Side-chain edits in a minibinder against a lipocalin-like protein

The target is a lipocalin-like domain-containing protein from the Rhizobium/Agrobacterium group.

Target sequence: MFEISHCNGELKDYPMHAKNLVGIWTIDSFQIEDCATGQRTHPWGERPSGMVMFSPEGRMSALITPGGRSHPKTEGDEAAAFSSMLAYSGRYRVEPPNRLVTSVDIAWFEPWVGSEQVRYLDLSGDKLTLTSAPLNMPQQNAPMFAVVTWRREPARQSG

Starting binder sequence: GLTKDELLQKSKDVIENASESKLGVLWFAFLNDGDQAESAEELQRLLDIMQDFANSDDDDEDKKQ

In silico complex, binder last:
Amino acid sequence: MFEISHCNGELKDYPMHAKNLVGIWTIDSFQIEDCATGQRTHPWGERPSGMVMFSPEGRMSALITPGGRSHPKTEGDEAAAFSSMLAYSGRYRVEPPNRLVTSVDIAWFEPWVGSEQVRYLDLSGDKLTLTSAPLNMPQQNAPMFAVVTWRREPARQSG
Amino acid sequence: GLTKDELLQKSKDVIENASESKLGVLWFAFLNDGDQAESAEELQRLLDIMQDFANSDDDDEDKKQ
Repeated sequence: MFEISHCNGELKDYPMHAKNLVGIWTIDSFQIEDCATGQRTHPWGERPSGMVMFSPEGRMSALITPGGRSHPKTEGDEAAAFSSMLAYSGRYRVEPPNRLVTSVDIAWFEPWVGSEQVRYLDLSGDKLTLTSAPLNMPQQNAPMFAVVTWRREPARQSG
Repeated sequence: GLTKDELLQKSKDVIENASESKLGVLWFAFLNDGDQAESAEELQRLLDIMQDFANSDDDDEDKKQ
């Protein structure tokens, strides 16, 4: 198995089908990769909490919060709690070889309703990596990416 | 108005000056919507939304004044 490096232009071309995504996935990390500096940062901290579900009917839902949030006590705390989370749902498709497109119809952040979210996916065993399209900043020679890693949640044991 | 390059830089500056609690959503929005924007007008709308989101925590600044 090998990892995709977007900073070096390396591309892994596994044919991917929507059925490979079906299930429940728990977040491991959310990183921003800055290819101009070589740095990776963690905007939701070292231990985010979150999940994404992909249904066979073609719907996905994602919910992410940072780890360790306290119960909010003021209106300012409530605003911060809203600002620190992500919750949205939409219909998804996989465009070969690995482009995941979600048409968002429900979101905690209203400007995402009606948008398309594009991610490039890599599945290696129980690990799913979703990477944004590259964003090229002005006067920089290299792009930035969001990289989110997930692990498949084991199926519930049936009796 | 501002050029697309200027708007991209201002959007990144918003993220770099935001509180840590807001960075995940701001980066998510910027990296998805910034790439999809086809005009300076779309980037200006993104910047306005990001700025408003970044400034939504208002009561703590009033207590210092």

All structures and binding effects described here are computed predictions, and none has been measured.

The first variant makes the edit K12M in helix 1 of the binder. Its predicted annotation is affinity-neutral, so the starting design remains the current lead. K12 lies against target M137 and M144, and methionine keeps only the contact with M137. Elsewhere, binder F28 reaches target Q117, while binder L31 loses target F145 and binder N32 loses its hydrogen bond to Q117. Lysine has a long hydrocarbon stem beneath its charge, which may already supply the nonpolar surface that methionine offers.

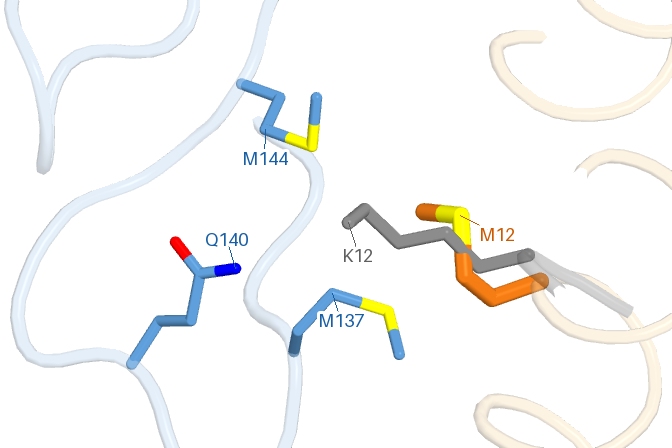
Close-up of K12M, with the old side chain in gray, the new one in orange and target residues M137, Q140 and M144 in blue. These views use one predicted model apiece and draw its polar contacts as dashes; a bond that most other predictions lack is treated as absent in the text.

Carrying L8W/D35M, the binder is predicted to bind worse than the current lead, and both edits are dropped. In the lead, L8 in helix 1 rests on target M137 and P138, and D35 in helix 2 rests on target A133. The variant cannot be placed reliably on the target, so its new contacts are unknown. Both edits add bulk, which makes crowding a reasonable guess, but either could be responsible.

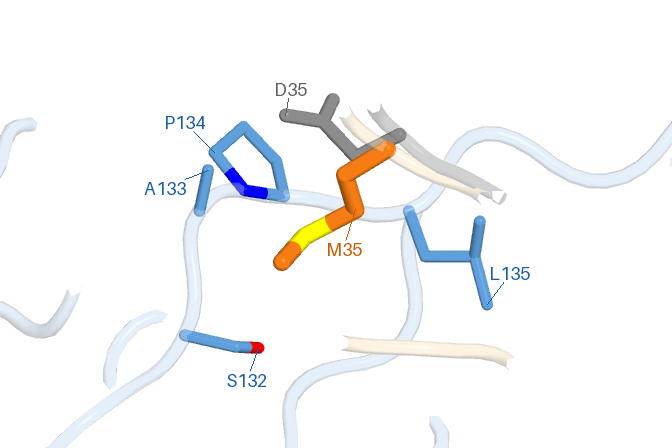
Close-up of D35M with target residues S132, A133, P134 and L135.

Binding with I15V/F28E is predicted to worsen sharply, and the lead stays. I15, in helix 1, has no lasting contact with the target. F28, in helix 2, sits among target F30, W44, L86, W112 and R119, a mostly aromatic and nonpolar pocket. No dependable bound structure emerges for the variant. Burying a carboxylate means stripping away its water, and the nearby arginine may not repay that cost. F28E is therefore the likelier cause, although I15V could also matter through the binder's own fold.

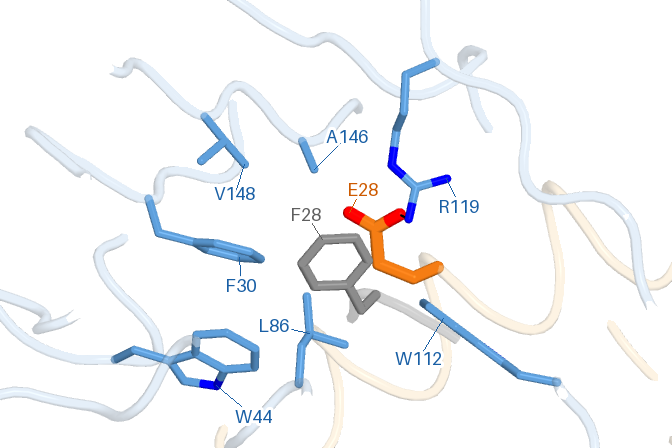
Close-up of F28E among target residues including F30, W44, L86, W112 and R119.

The predicted annotation for K22R/L31I is strongly affinity-reducing, and neither edit is kept. Both positions are in helix 2. K22 touches target S83, while L31 fits among target I32, L135, M144, F145 and A146. How the variant sits is uncertain. The edits look conservative, yet isoleucine branches closer to the backbone than leucine, and arginine ends in a broader group than lysine. Either change of shape could spoil a close fit.

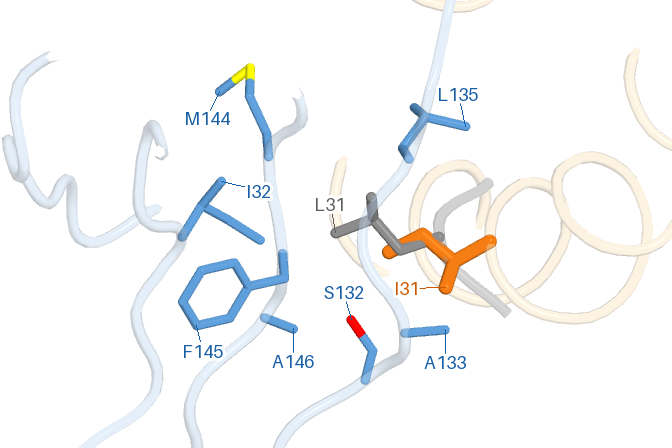
Close-up of L31I among target residues including I32, L135, M144, F145 and A146.

Carrying D57L, the binder is expected to bind like the current lead, which is retained. D57 lies in the loop after helix 3 and makes no steady contact here, whereas leucine reaches target A79. A new contact need not bring a gain. Touching an alanine from a loop may bury too little surface to count.

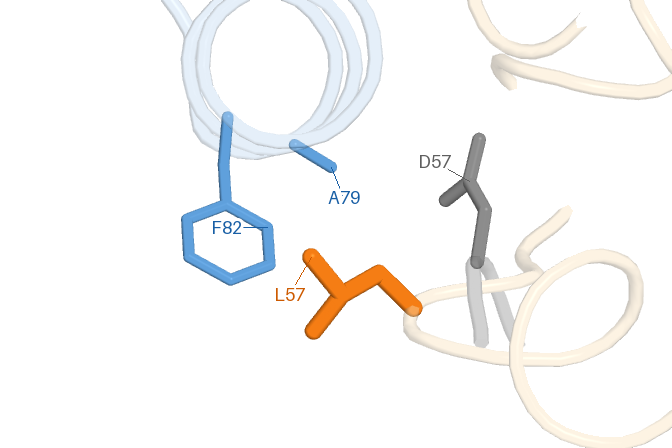
Close-up of D57L with target A79 and F82, the old binder superimposed on the new pose.

Predicted binding with V25D worsens greatly, so valine stays. In helix 2, V25 nestles against target W44 and W108, and with aspartate the binder finds no convincing placement. The two side chains are similar in size, which points to chemistry as the cause. Tryptophan rings suit a nonpolar neighbor and probably give a buried charge little in return for the water it loses.

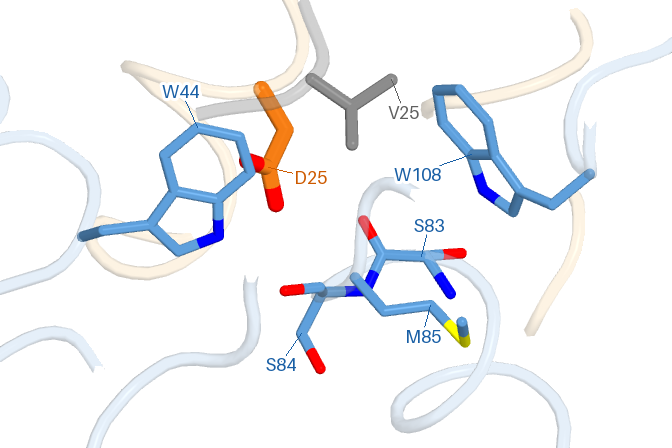
Close-up of V25D near target W44, M85 and W108, the variant superimposed on the earlier design's pose.

For L23F, the computed annotation is strongly affinity-reducing, and the edit is discarded. L23, early in helix 2, lies against target P43. The variant's pose is too uncertain to show what phenylalanine does there. Both residues are hydrophobic, so the trouble may be a rigid, larger ring in a space that only accommodates leucine.

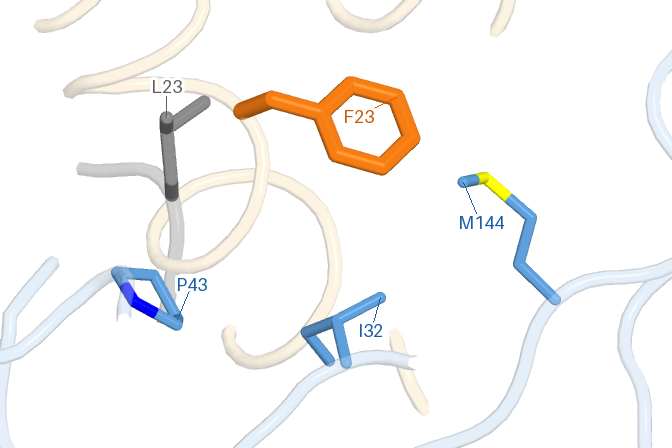
Close-up of L23F with target residues I32, P43 and M144.

Carrying N32D/F53Q, the binder is predicted to bind far worse than the current lead, and the pair is set aside. N32 in helix 2 forms hydrogen bonds with target Q117 and R119 and with the backbone of V118. F53 in helix 3 leans on target S83 and F109. The variant gives no trustworthy complex. Aspartate lacks the hydrogen-bond donor of asparagine's amide, and glutamine replaces an aromatic face with a polar group. Either loss, or both, could explain the result.

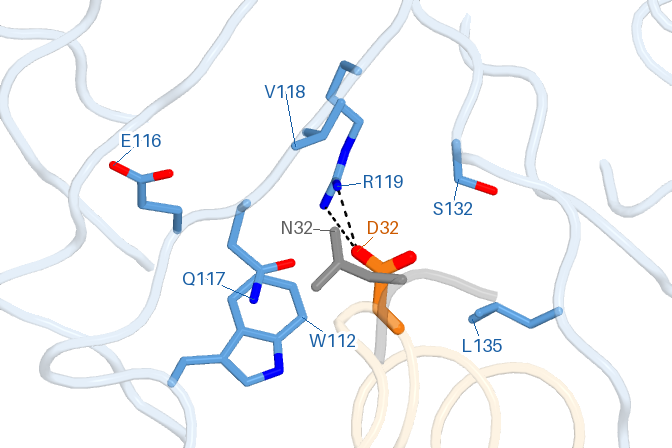
Close-up of N32D among target residues including E116, Q117, V118 and R119.

Binding with D33L holds in the prediction, and the lead is unchanged. D33 in helix 2 has no regular partner on the target, while leucine touches target W112. Binder F28 also gains target Q117, but binder L31 loses target F145 and binder N32 loses its hydrogen bond to the backbone of target V118. These gains and losses may roughly cancel.

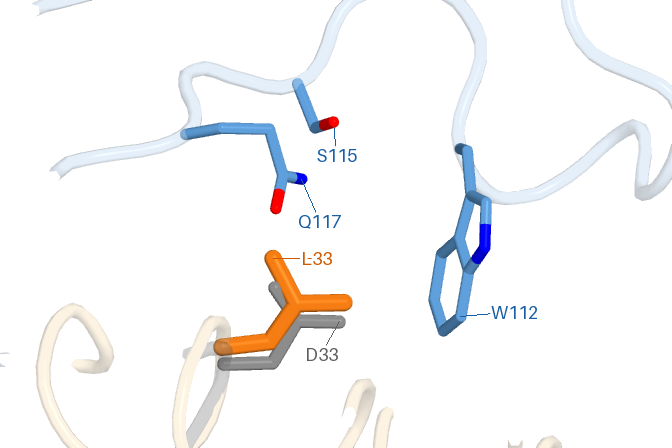
Close-up of D33L with target residues W112, S115 and Q117.

The predicted annotation for F28D is strongly affinity-reducing, so it is not carried forward. The edit removes the ring that lies among target F30, W44, L86, W112 and R119, and the binder no longer settles into a well-defined pose. Unlike F28E, this edit comes alone, so an acidic residue at position 28 is enough to cause the predicted loss. Aspartate probably leaves the pocket underfilled while also bringing a charge into it.

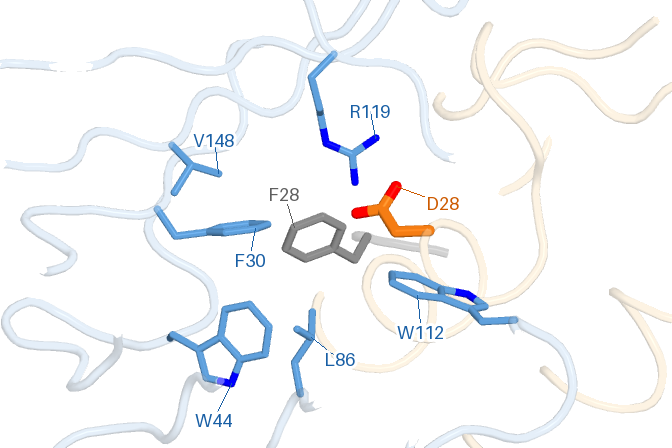
Close-up of F28D near target F30, W44, L86, W112 and R119, the variant overlaid on the earlier design's pose.

Carrying D35S, the binder is predicted to bind better than the current lead, and this variant takes its place. Aspartate touches only target A133, whereas serine touches both A133 and L135. Farther away, binder D57 now meets target A79 and forms a hydrogen bond with target S83. A small, uncharged side chain plausibly lets this end of helix 2 settle against a nonpolar stretch of the target at a lower cost in lost water.

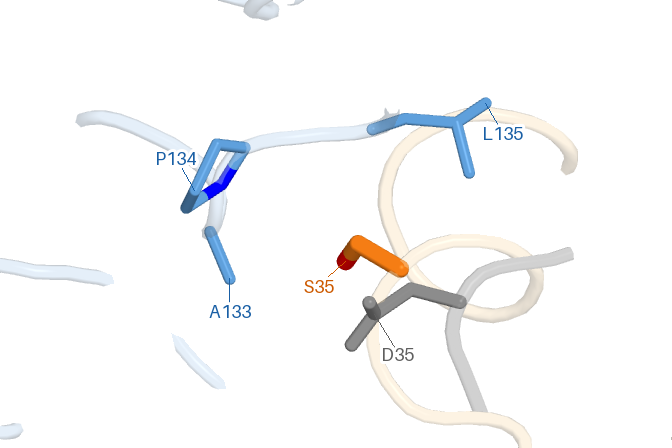
Close-up of D35S with target residues A133, P134 and L135.

Modelled binding with F30V holds, and the D35S design remains the lead. The binder's F30, in helix 2, covers target L135 and M137, while valine only grazes L135. Binder L8 picks up contact with L135, binder W27 loses target P43, and the hydrogen bond from binder D57 to target S83 disappears. The ring seems dispensable, perhaps because L8 covers some of the same surface.

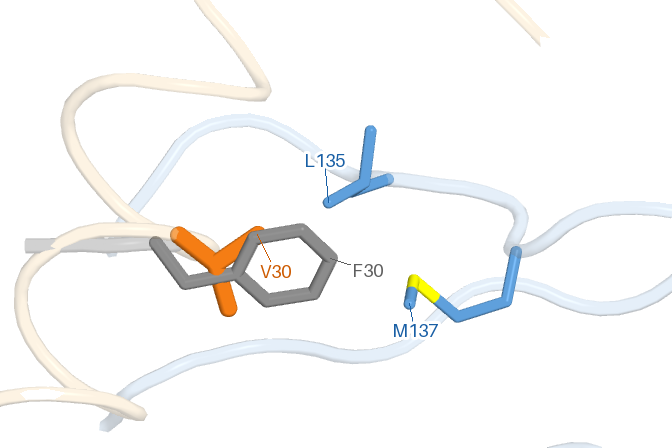
Close-up of the binder edit F30V with target residues L135 and M137.

For L31Y, the predicted annotation is affinity-reducing, and leucine is retained. Tyrosine still meets target I32, L135, M144 and A146, but misses F145. Binder Q36 gains a hydrogen bond to the backbone of target V118, and binder D57 loses its bond to target S83. Since most contacts survive, they explain the decline only in part. A flat ring tipped with a hydroxyl may fit this nonpolar hollow less comfortably than leucine does.

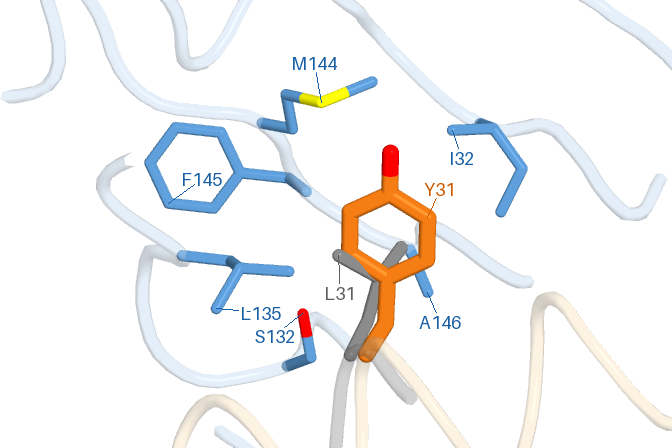
Close-up of L31Y among target residues including I32, L135, M144, F145 and A146.

Carrying D59L, the binder is expected to bind like the current lead, and the edit is not adopted. Position 59 lies in the loop after helix 3, where neither side chain has a stable contact with the target. The hydrogen bond from binder D57 to target S83 is again lost with no evident penalty, which suggests that it contributes little.

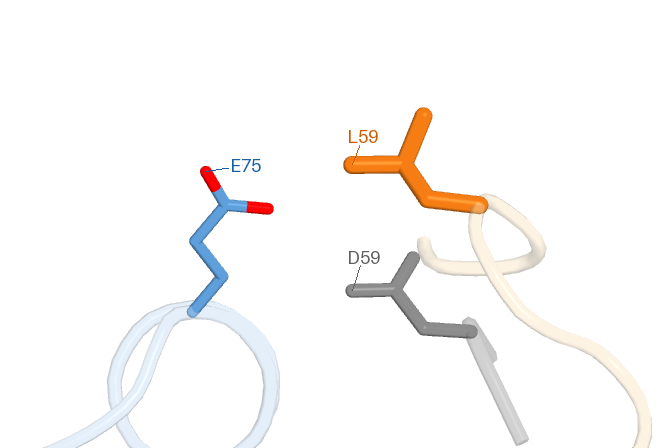
Close-up of D59L with target E75, the old binder overlaid on the new pose.

Binding with S35F is predicted to worsen, so serine stays. Serine lies against target A133 and L135, but the much larger phenylalanine only brushes L135, and binder Q36 loses contact with target V118. The ring apparently has no room to lie against this surface. A preference for a small residue would also fit the earlier result with D35M, although that edit came with L8W.

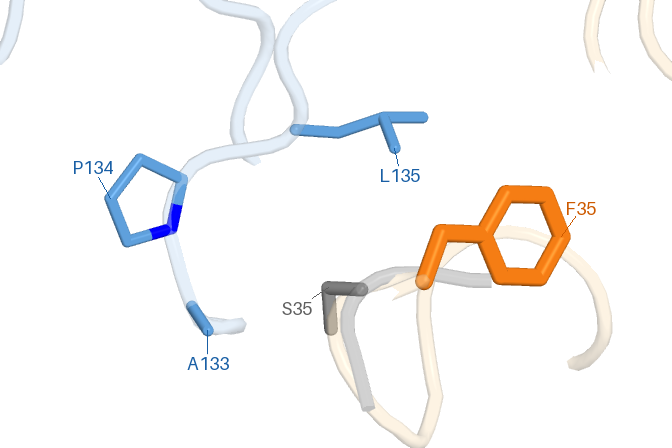
Close-up of S35F with target residues A133, P134 and L135.

The computed annotation for D5E/L31K is strongly affinity-reducing, and the lead stands. D5 in helix 1 touches target P138, and L31 occupies the hollow lined by target I32, L135, M144, F145 and A146. No reliable contacts can be read from the variant. D5E keeps its charge and adds a methylene group, whereas L31K brings a charge into nonpolar surroundings. Lysine is the stronger suspect, though the pair does not isolate it.

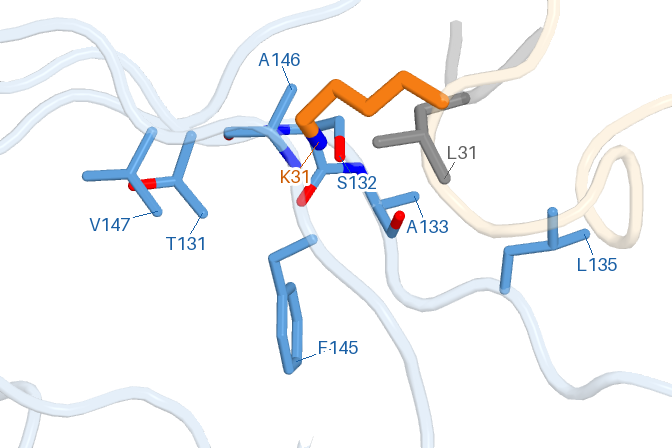
Close-up of L31K near target A133, L135, F145 and A146, the variant superimposed on the earlier design's pose.

Carrying F28M, the binder is predicted to bind better than the current lead, and the edit joins D35S in the new lead. Just before this edit, F28 contacts target F30, L86, W112 and R119. Methionine keeps F30, L86 and W112, and meets W44 in place of R119. Binder L8 also gains target L135, while binder D57 loses its hydrogen bond to target S83. Methionine is nonpolar, unlike the acidic replacements, and its flexible, sulfur-containing chain may adapt to the surrounding rings better than phenylalanine can. An aromatic pocket does not necessarily need an aromatic occupant.

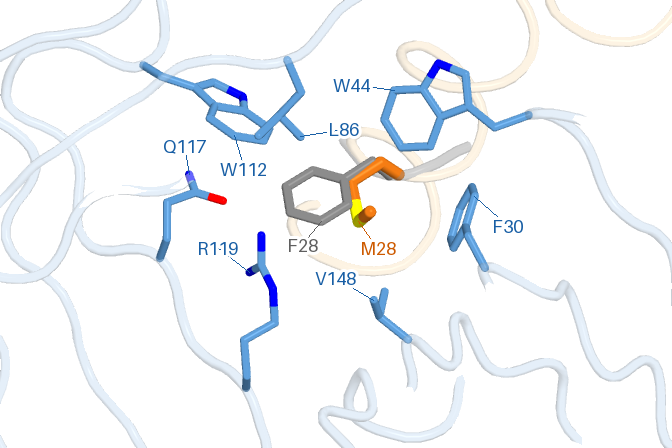
Close-up of F28M among target residues including F30, W44, L86, W112 and R119.

Predicted binding with A29T/D57F improves, and both edits enter the current lead. A29 in helix 2 scarcely reaches target W112, whereas threonine forms a hydrogen bond with it. In the loop, D57 only skims target A79, while phenylalanine lies against A79 and F82. Binder V25 gains target F109, binder M28 gains target A146, and binder W27 loses target P43. Reaching F82 may be what sets phenylalanine apart from the leucine tried earlier at position 57, but the new hydrogen bond could equally account for the gain. Neither edit can take the credit alone.

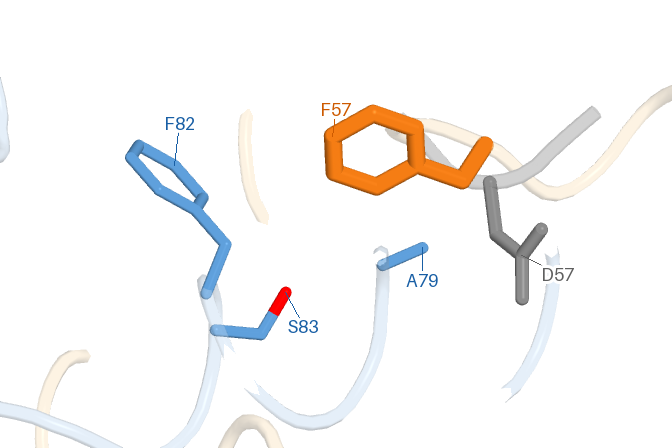
Close-up of D57F with target residues A79, F82 and S83.

The predicted annotation for S21L/M28R is strongly affinity-reducing, and neither edit is kept. S21, early in helix 2, touches target A80, and its backbone forms a hydrogen bond with the backbone of target S84. M28 lies among target F30, W44, W112 and A146. The variant has no well-supported position on the target. Arginine would put a charge into the nonpolar pocket, close to the like charge of target R119. Leucine can make the same backbone bond as serine, but its bulk might hold the chains apart, so both edits may contribute.

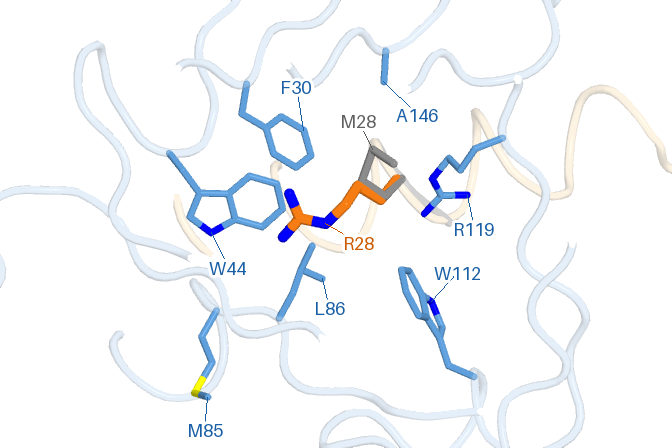
Close-up of M28R near target F30, W44, W112, R119 and A146, the variant overlaid on the earlier design's pose.

The best design overall carries F28M/A29T/D35S/D57F. It is predicted to bind far better than the starting design, and its interface is modelled with confidence.

Final binder sequence: GLTKDELLQKSKDVIENASESKLGVLWMTFLNDGSQAESAEELQRLLDIMQDFANSFDDDEDKKQ

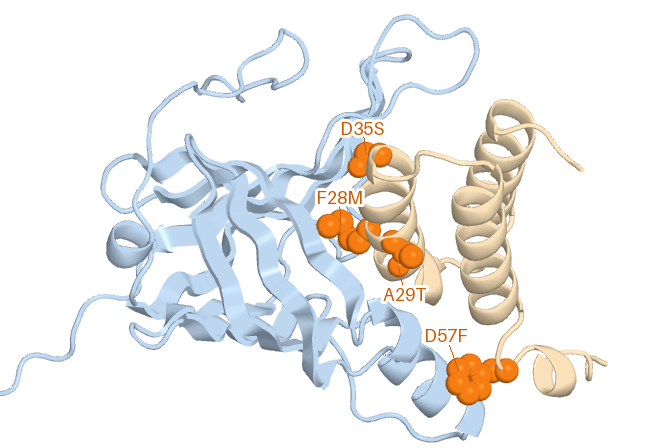
The whole final complex, with the target in pale blue, the binder in pale orange and the side chains that differ from the start as orange spheres.

Against this target, the predictions favor a binder whose helix 2 presents well-fitted nonpolar side chains. These are valine at 25 against target W108 and F109, methionine at 28 among target F30, W44, W112 and A146, and leucine at 31 among target I32, L135, M144, F145 and A146. Binder W27 extends this surface over target I32 and M144. Around that core, the favored design uses compact, uncharged polar residues. Binder S21 lies close enough for a backbone hydrogen bond to target S84, T29 bonds to target W112, N32 bonds to the backbone of target E116 and V118, and S35 fits beside target A133.

On the flanks, binder L8 and K12 lie on the patch around target M137, binder I49 and F53 meet target P111 and F109 respectively, and binder F57 covers target A79 and F82. The support for F57 and T29 applies to them as a pair. Binder positions 12, 30, 33 and 59 each accept the nonpolar replacement tried, with no predicted benefit.

The predictions argue against acidic residues at binder positions 25 and 28, and against the larger aromatic side chains tried at 23, 31 and 35. With less certainty, because the edits came in pairs, they also disfavor positive charge at 28 or 31, isoleucine at 31, and giving up N32 and F53 together. Overall, they favor an uncharged core in which each side chain matches the shape of its site, since added bulk or hydrophobicity alone does not reliably improve predicted binding.